# Nanobody replacements against a Se/S carrier protein-like domain

The target was a putative Se/S carrier protein-like domain-containing protein from Syntrophomonadaceae. The binder was a nanobody of 112 residues. Both are numbered sequentially, so the positions do not follow an antibody scheme.

Target sequence: MDKSLFRTNDYCLFTFGSTSHALKAEAHLKRIGANFITIPTLREISASCGLSIKMYCDNREAYYCSIKENNILVDGVYHVTKRGNKLELQKIEGK

Starting nanobody: EVQLVESGGGLVQAGGSLRLSCVASGITSNLYAMAWYRQPPGNERDWVATILRDLTLYADSVKGRFTVSRDNAKNTLYLQMNSLEPEDTATYYCWDARKDIWGQGTLVTVSS

The two are predicted to dock like this:
Amino acid sequence: MDKSLFRTNDYCLFTFGSTSHALKAEAHLKRIGANFITIPTLREISASCGLSIKMYCDNREAYYCSIKENNILVDGVYHVTKRGNKLELQKIEGK
Amino acid sequence: EVQLVESGGGLVQAGGSLRLSCVASGITSNLYAMAWYRQPPGNERDWVATILRDLTLYADSVKGRFTVSRDNAKNTLYLQMNSLEPEDTATYYCWDARKDIWGQGTLVTVSS
Repeated sequence: MDKSLFRTNDYCLFTFGSTSHALKAEAHLKRIGANFITIPTLREISASCGLSIKMYCDNREAYYCSIKENNILVDGVYHVTKRGNKLELQKIEGK
Repeated sequence: EVQLVESGGGLVQAGGSLRLSCVASGITSNLYAMAWYRQPPGNERDWVATILRDLTLYADSVKGRFTVSRDNAKNTLYLQMNSLEPEDTATYYCWDARKDIWGQGTLVTVSS
């Protein structure tokens, strides 16, 4: 487990429209050795599925493309920055 | 029909090097998401390395010693293995993540 990813305050998320796609994405990312963790969807994000995938933002495009190539639908992609008790959330366009 | 064929395995002394190849044949597939796994004798298959277009990923046990690469013109995936250790002894398999297909494997034996 990458302890740095667990603790980072600057990261990217994939959100999903269904639990089925979230679980398929998790399984796929495990099989390719991706560096990610599954977390509860942030309450600040309106999403149908309560599971999200957290990763370093530098990896987001490669992981997104691999997931899409496997017919797994990602509902949203977000950049999250936490500063103390404040959370900054930006939806990434084009993805 | 798409097939994956590994080659390049063999017997090598500890500290030595080998390069494995995995050739994809049949209907041309995008080698976008390909991985190497290995199965040590009497054990389960363990993930070794993955290539996702331009991103490479490695298991902690092989970082700095193994390099995965791809030659799309030849539909070939490579695994360069340096500084081999007896614990690297295994049958090595390539895997196409999109099609979920495996090669037949190539045996690597690293002796003391």

Structures and binding changes alike are computed predictions; none was measured.

## The site and the starting interface

The modelled site lies mostly on target helices, with His28, Lys30, Arg31 and Ile32 in one stretch, Ala62, Tyr63, Ser66, Glu69 and Asn70 in another, and Gly33 in a loop. It combines an oily surface around Ile32 and Ala62 with a positive charge at Arg31 and a negative one at Glu69.

In the starting nanobody, framework Tyr37 hydrogen-bonded to the backbone of target Arg31, and framework Trp47 packed against Ile32 and Gly33. CDR1, CDR2 and CDR3 supplied the other contacts. Each candidate below is compared with the parent, the best design up to that point.

## Candidate 1: Ala33Glu/Leu52Ile/Leu57Tyr

In the parent, CDR1 Ala33 only grazed target Ser66. In CDR2, Leu52 packed against Ile32, Ala62 and Tyr63, while Leu57 made light contact with Ile32, Gly33, Ala34 and Tyr63.

The triple replacement was predicted to bind more weakly, and the parent was kept. Glu33 gained hydrogen bonds to His28 and Ser66, and Tyr57 gained one to the Ile32 backbone. Ile52, however, kept only slight contact with Ile32 and Ala62, a loss of oily packing that may have outweighed the gains.

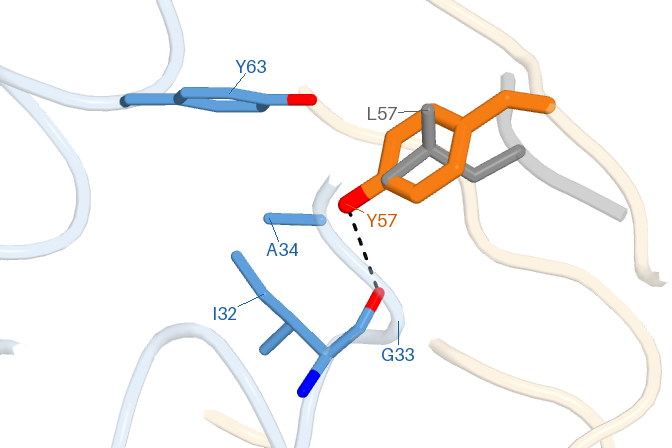
Close-up of Leu57Tyr, with the old side chain gray, the new one orange and target residues Ile32, Gly33, Ala34 and Tyr63 blue. Throughout, dashed lines are the polar contacts of just the one model drawn; the description keeps to bonds found in a majority of the models.

## Candidate 2: Thr50Asn

CDR2 Thr50 hydrogen-bonded through its side chain to the backbone of target Ile32 and packed against that residue.

This single replacement was expected to hurt binding badly, so the parent stood. The model gave no reliable placement for the variant, leaving its contacts unknown. Asn lacks the methyl group of Thr, which may have mattered beside oily Ile32.

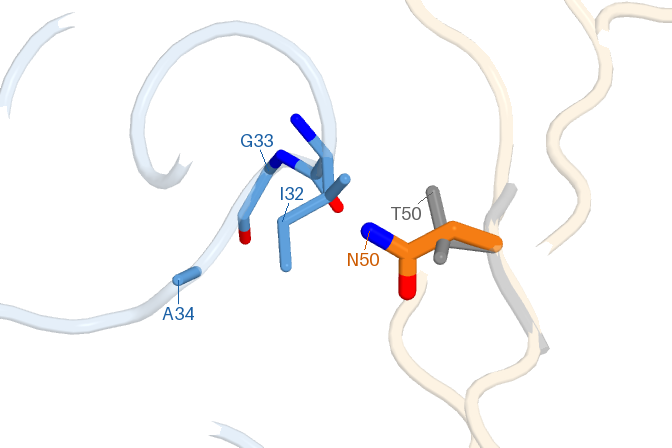
Close-up of Thr50Asn laid onto the earlier design's pose, with target Ile32, Gly33 and Ala34.

## Candidate 3: Tyr32Pro/Trp95His/Asp100Glu

CDR1 Tyr32 hydrogen-bonded to the Ala62 backbone and packed against Cys65 and Ser66 of the target. In CDR3, Trp95 packed against Arg31 and Ile32, and Asp100 formed a salt bridge with Arg31.

The combination was predicted to destabilize the complex strongly and was not carried forward. No dependable pose emerged, and the three effects cannot be separated. His is more polar than Trp, a possible handicap beside Ile32.

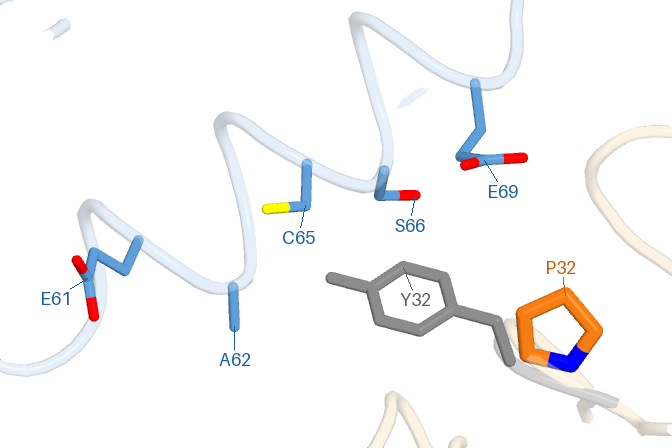
Close-up of Tyr32Pro laid onto the earlier design's pose, with target Glu61, Ala62, Cys65, Ser66 and Glu69.

## Candidate 4: Ser29Phe/Leu52Ile/Leu57Tyr

CDR1 Ser29 had no lasting contact with the target. Leu52 and Leu57 were again the packing and lightly touching CDR2 residues described for candidate 1.

Binding was predicted to be much worse, and the parent remained in place. The interface could not be modelled with confidence. The two CDR2 replacements had already appeared in a weaker candidate, but whether bulky, aromatic Phe29 deepened the loss is unresolved.

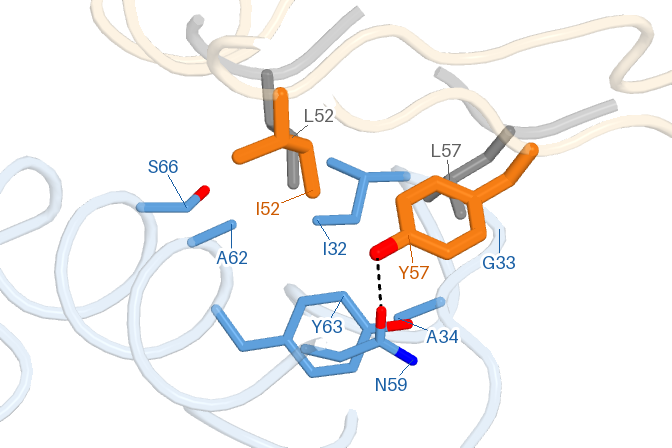
Close-up of Leu52Ile and Leu57Tyr, with target Ile32, Gly33, Ala34, Asn59, Ala62, Tyr63 and Ser66.

## Candidate 5: Trp95Tyr

Trp95, tested here alone, packed against target Arg31 and Ile32.

The candidate was predicted to bind far more weakly, leaving the parent unchanged. Its pose was too uncertain to yield contacts. Tyr keeps an aromatic ring but is more polar than Trp, which may suit the surface near Ile32 less well.

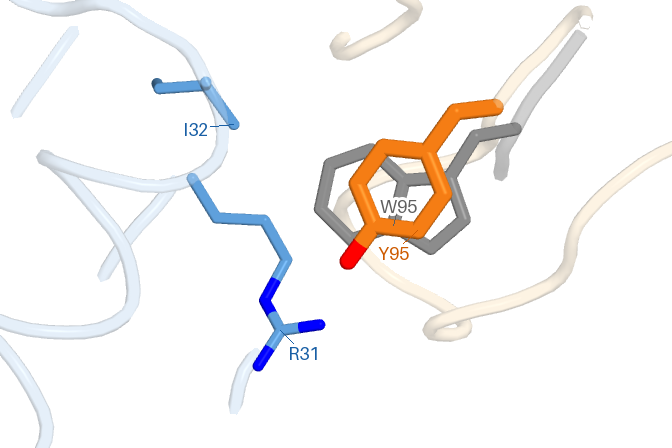
Close-up of Trp95Tyr, with target Arg31 and Ile32.

## Candidate 6: Tyr32Asn/Ala97Val/Arg98Ile

Tyr32 still held its hydrogen bond to the Ala62 backbone and its packing against Cys65 and Ser66. CDR3 Ala97 lightly touched target His28, Ile32 and Asn70, while Arg98 packed against Glu69.

Together these replacements were expected to help, and the candidate became the new parent. Asn32 lost the Tyr32 contacts, but Val97 now packed against Ile32 and Ile98 still packed against Glu69. Unchanged Trp47 also gained a hydrogen bond to the Ile32 backbone. The larger oily side chain at position 97 probably contributed, though the replacements were not tested separately.

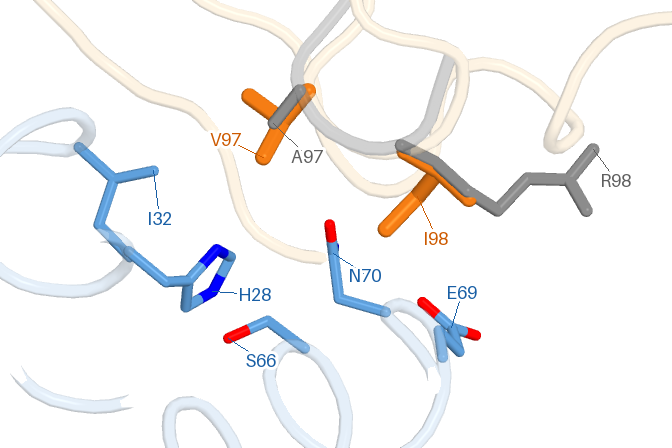
Close-up of Ala97Val and Arg98Ile, with target His28, Ile32, Ser66, Glu69 and Asn70.

## Candidate 7: Lys99Glu

CDR3 Lys99 made no steady contact with the target in the new parent.

Reversing its charge was predicted to weaken binding, and the parent was retained. Glu99 made no steady contact either, so the modelled interface does not explain the loss.

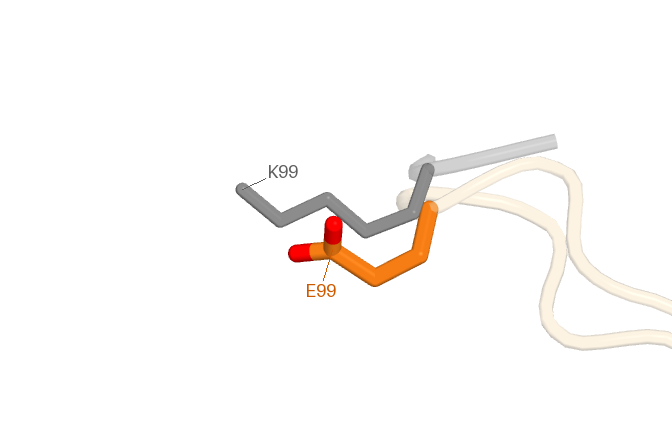
Close-up of Lys99Glu, with no target residue close enough to be drawn.

## Candidate 8: Ala33Asn

By this stage Ala33 had no lasting contact with the target.

The single replacement was predicted to stabilize the complex, and it was carried forward as the parent. Asn33 hydrogen-bonded to Ser66 and Glu69 and packed against Ser66. Ile98 added packing against Asn70, although Trp95 lost its packing against Ile32. The likely benefit was a neutral, polar side chain facing polar target residues.

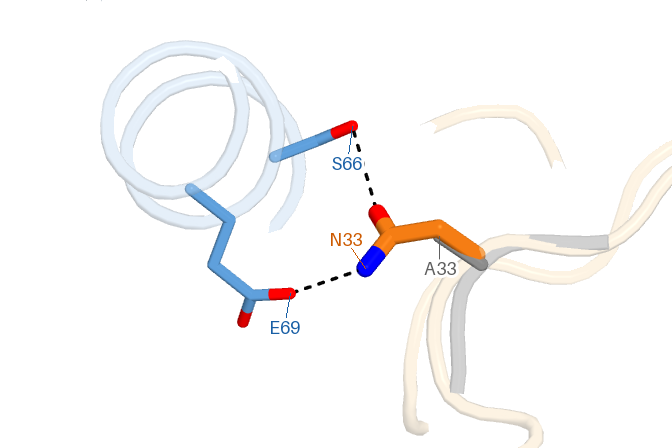
Close-up of Ala33Asn, with target Ser66 and Glu69.

## Candidate 9: Asn33Thr/Arg53Tyr/Val97Glu

Asn33 carried the contacts just described, CDR2 Arg53 packed against target Cys65, and Val97 packed against Ile32.

The model expected this trio to hurt severely, so the parent did not change. Thr33 merely grazed Ser66 and Glu69. Tyr53 packed against Ala62, Cys65 and Ser66 and hydrogen-bonded to Glu69, while Glu97 formed a salt bridge with Arg31 and hydrogen bonds to His28 and Asn70. Trp47 lost its hydrogen bond and Ile98 its packing against Asn70. Placing a charge beside oily Ile32 may have been costly, but the contacts do not account for the size of the drop.

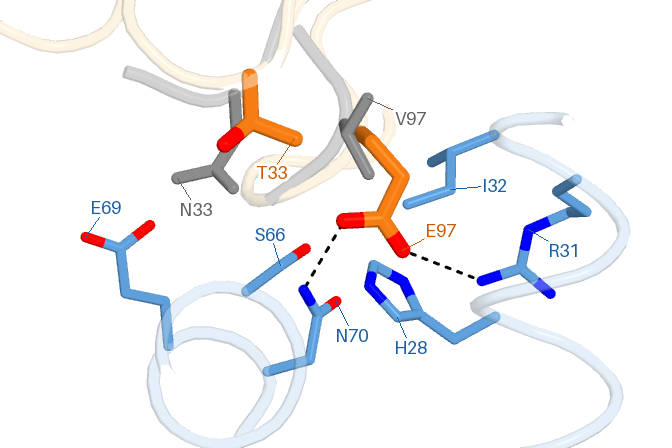
Close-up of Val97Glu and Asn33Thr, with target His28, Arg31, Ile32, Ser66, Glu69 and Asn70.

## Candidate 10: Leu55Ala/Trp95Leu/Asp100Asn

CDR2 Leu55 packed against target Asn59, Ala62 and Tyr63. Trp95 packed against Arg31, with which Asp100 formed a salt bridge.

This candidate was predicted to bind better and replaced the parent. Ala55 retained only a light touch on Ala62, Leu95 still packed against Arg31, and Asn100 gave up the salt bridge. Elsewhere, Leu57 packed against Ile32, and Val97 packed against His28 and hydrogen-bonded through its backbone to Arg31. Asn33 lost its packing against Ser66, and Leu52 its packing against Tyr63. The added oily packing may have compensated for these losses; no single replacement can be credited.

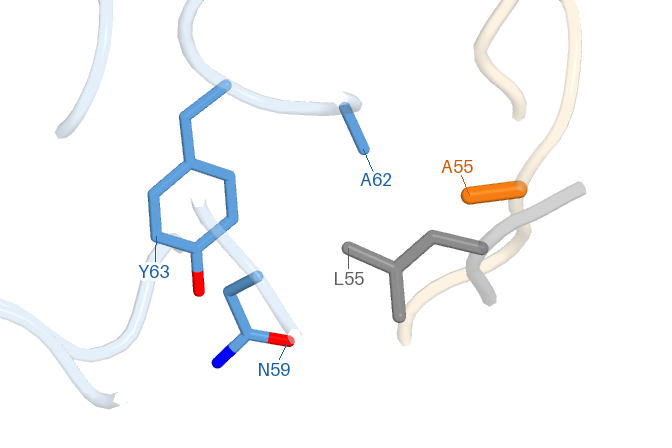
Close-up of Leu55Ala, with target Asn59, Ala62 and Tyr63.

## Candidate 11: Asn32Asp/Asn33Phe/Asn100Gly

Asn32 lightly touched target Glu69, Asn33 hydrogen-bonded to Ser66 and Glu69, and Asn100 grazed Arg31.

The changes were predicted to make binding worse, and the parent stayed. Phe33 packed against Cys65, Ser66 and Glu69, but Asp32 and Gly100 had no steady contacts, and Val97 no longer packed against His28. Phe cannot replace the side-chain hydrogen bonds of Asn33, a plausible part of the loss.

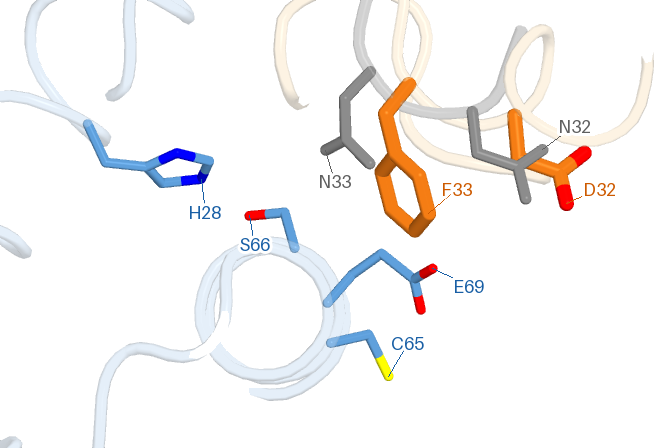
Close-up of Asn33Phe and Asn32Asp, with target His28, Cys65, Ser66 and Glu69.

## Candidate 12: Asn32Asp/Leu95Trp/Asn100Asp

The parent's Asn32 and Asn100 made only light contacts, with Glu69 and Arg31 respectively, while Leu95 packed against Arg31.

A large loss of binding was predicted, and the parent was not replaced. Trp95 packed against Arg31 and Asp100 restored the salt bridge, yet Leu57 lost its packing against Ile32, and Val97 lost both its packing against His28 and its backbone hydrogen bond to Arg31. Asp32 also sat close to Glu69, where like charges probably repelled each other.

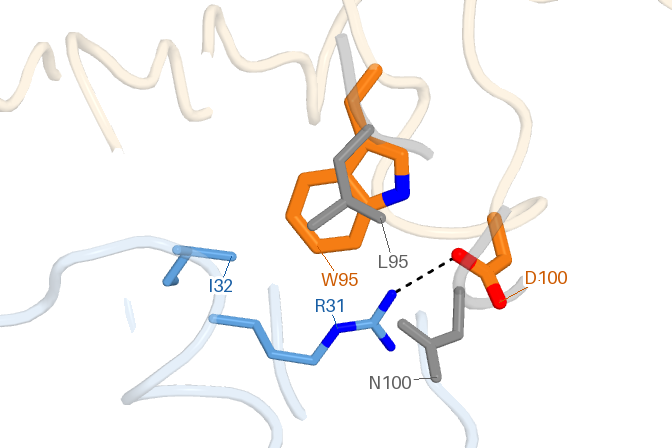
Close-up of Leu95Trp and Asn100Asp, with target Arg31 and Ile32.

## Candidate 13: Thr50Ala/Leu57Ile/Ile98Lys

Thr50 still hydrogen-bonded to the Ile32 backbone and packed against that residue. Leu57 packed against Ile32 too, and Ile98 against Glu69 and Asn70.

The complex was predicted to be strongly destabilized, so the parent was preserved. No firm pose was available. Ala cannot make the side-chain hydrogen bond of Thr50, one possible cause among three simultaneous changes.

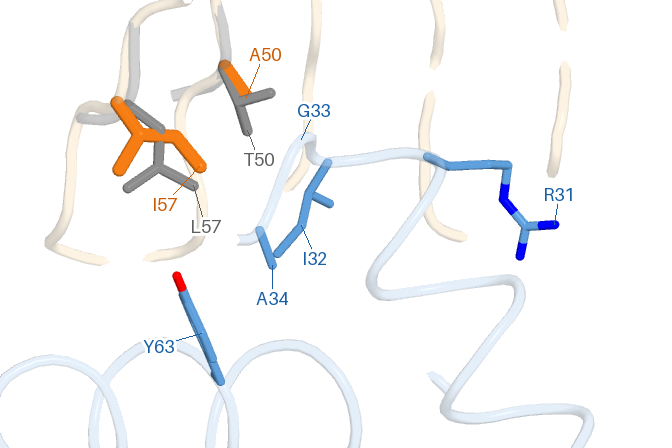
Close-up of Leu57Ile and Thr50Ala laid onto the earlier design's pose, with target Arg31, Ile32, Gly33, Ala34 and Tyr63.

## Candidate 14: Arg53Thr/Leu95Tyr/Ile98Tyr

Arg53 now formed a salt bridge with target Glu69, Leu95 packed against Arg31, and Ile98 packed against Glu69 and Asn70.

Much weaker binding was predicted, and the parent held its place. Thr53 kept a hydrogen bond to Glu69 but not the charge pairing. Both Tyr residues packed against the same target residues as their predecessors, yet the Leu57 and Val97 contacts gained in candidate 10 disappeared. Losing the positive charge opposite Glu69 may have contributed.

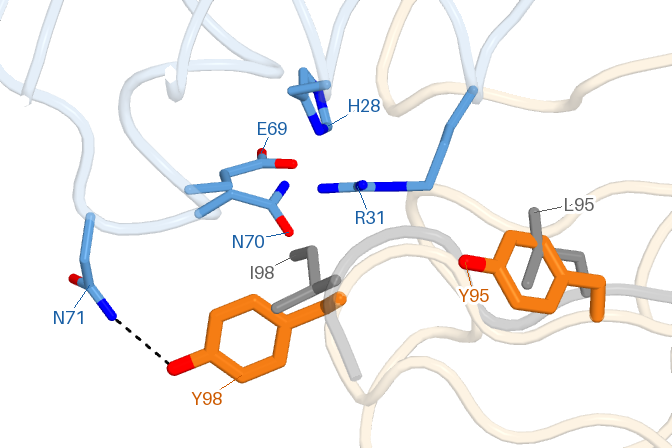
Close-up of Ile98Tyr and Leu95Tyr, with target His28, Arg31, Glu69, Asn70 and Asn71.

## Candidate 15: Leu52Arg/Arg53Ile/Leu95Ile

Leu52 packed against target Ile32, Ala62 and Ser66, Arg53 paired with Glu69, and Leu95 packed against Arg31.

The outcome was predicted to be far worse, with the parent again retained. The new contacts could not be assigned reliably. Arg52 would bring charge to an oily patch while Ile53 would remove it opposite Glu69, a plausible double penalty.

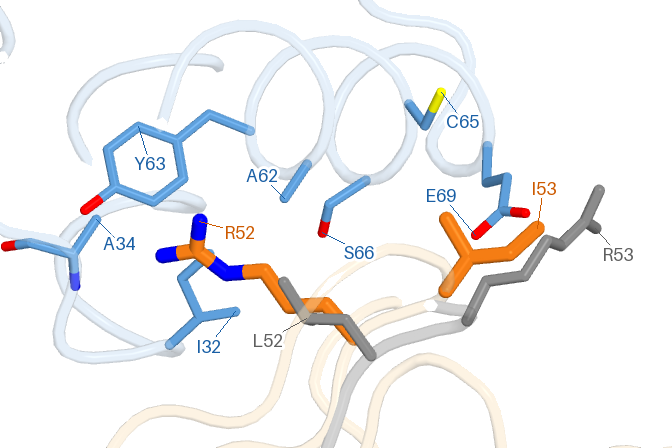
Close-up of Leu52Arg and Arg53Ile laid onto the earlier design's pose, with target Ile32, Ala34, Ala62, Tyr63, Cys65, Ser66 and Glu69.

## Candidate 16: Asn33Asp/Thr50Gly/Leu95Thr

Asn33 hydrogen-bonded to Ser66 and Glu69, Thr50 bonded to the Ile32 backbone and packed against Ile32, and Leu95 packed against Arg31.

These replacements were expected to hurt binding greatly, and the parent was left as it was. The model settled on no credible pose. Asp33 would place a negative charge near Glu69, and Gly50 would lack a side chain to contact Ile32; either could have contributed.

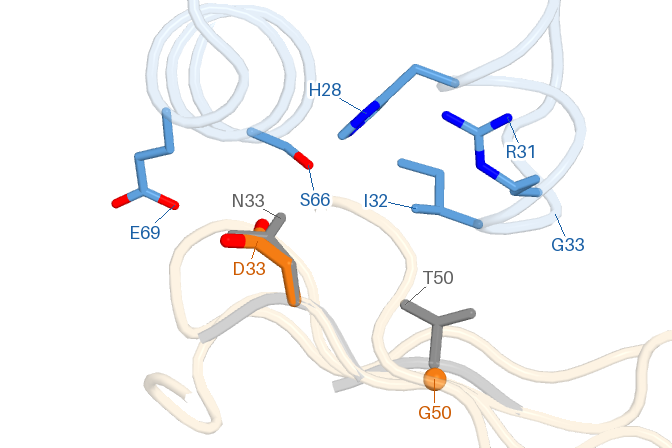
Close-up of Asn33Asp and Thr50Gly laid onto the earlier design's pose, with target His28, Arg31, Ile32, Gly33, Ser66 and Glu69.

## Final design

Candidate 10 was the overall best and was predicted to bind far better than the starting nanobody. It carried Tyr32Asn/Ala33Asn/Leu55Ala/Trp95Leu/Ala97Val/Arg98Ile/Asp100Asn, and its modelled interface was confident.

Final nanobody: EVQLVESGGGLVQAGGSLRLSCVASGITSNLNNMAWYRQPPGNERDWVATILRDATLYADSVKGRFTVSRDNAKNTLYLQMNSLEPEDTATYYCLDVIKNIWGQGTLVTVSS

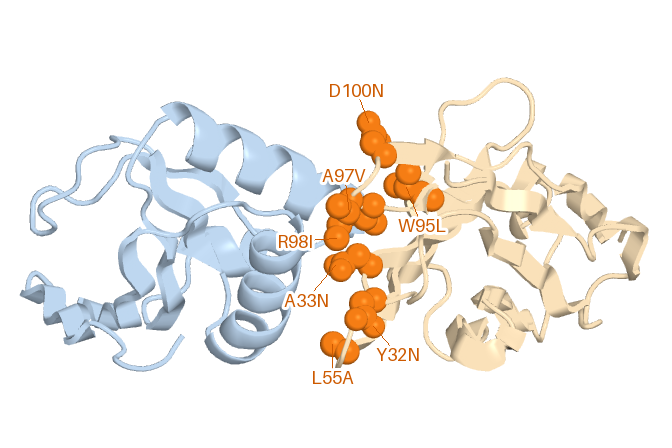
The whole final complex, with the target pale blue, the binder pale orange and side chains that differ from the start shown as orange spheres.

## What this target wants from a binder

The predictions favor an oily surface over target Ile32 and Ala62, flanked by polar and positively charged groups near Ser66 and Glu69. Binder Leu52, Leu57 and Val97 supplied the oily part, alongside framework Trp47; every candidate that altered one of these three away from those residues fell behind, though always with other changes. Thr50 was the clearest position to preserve: Asn failed alone, and Ala and Gly failed in combinations.

At position 33, Asn helped on its own, while Glu, Thr, Phe and Asp appeared only in weaker combinations. Arg53 suited Glu69 by charge, and its Tyr, Thr and Ile replacements all came in losing groups. Added negative charge near Glu69 is best avoided.

In CDR3, Leu95 belonged to the best combination, but Trp95 served the earlier parents, so the preference may depend on its neighbors. Ile98 packed well against Glu69 and Asn70. The salt bridge from Asp100 to Arg31 appeared dispensable, since the best design lacked it and a candidate restoring it did worse. Lys99 merits keeping despite making no steady contact, for reasons the model leaves unexplained.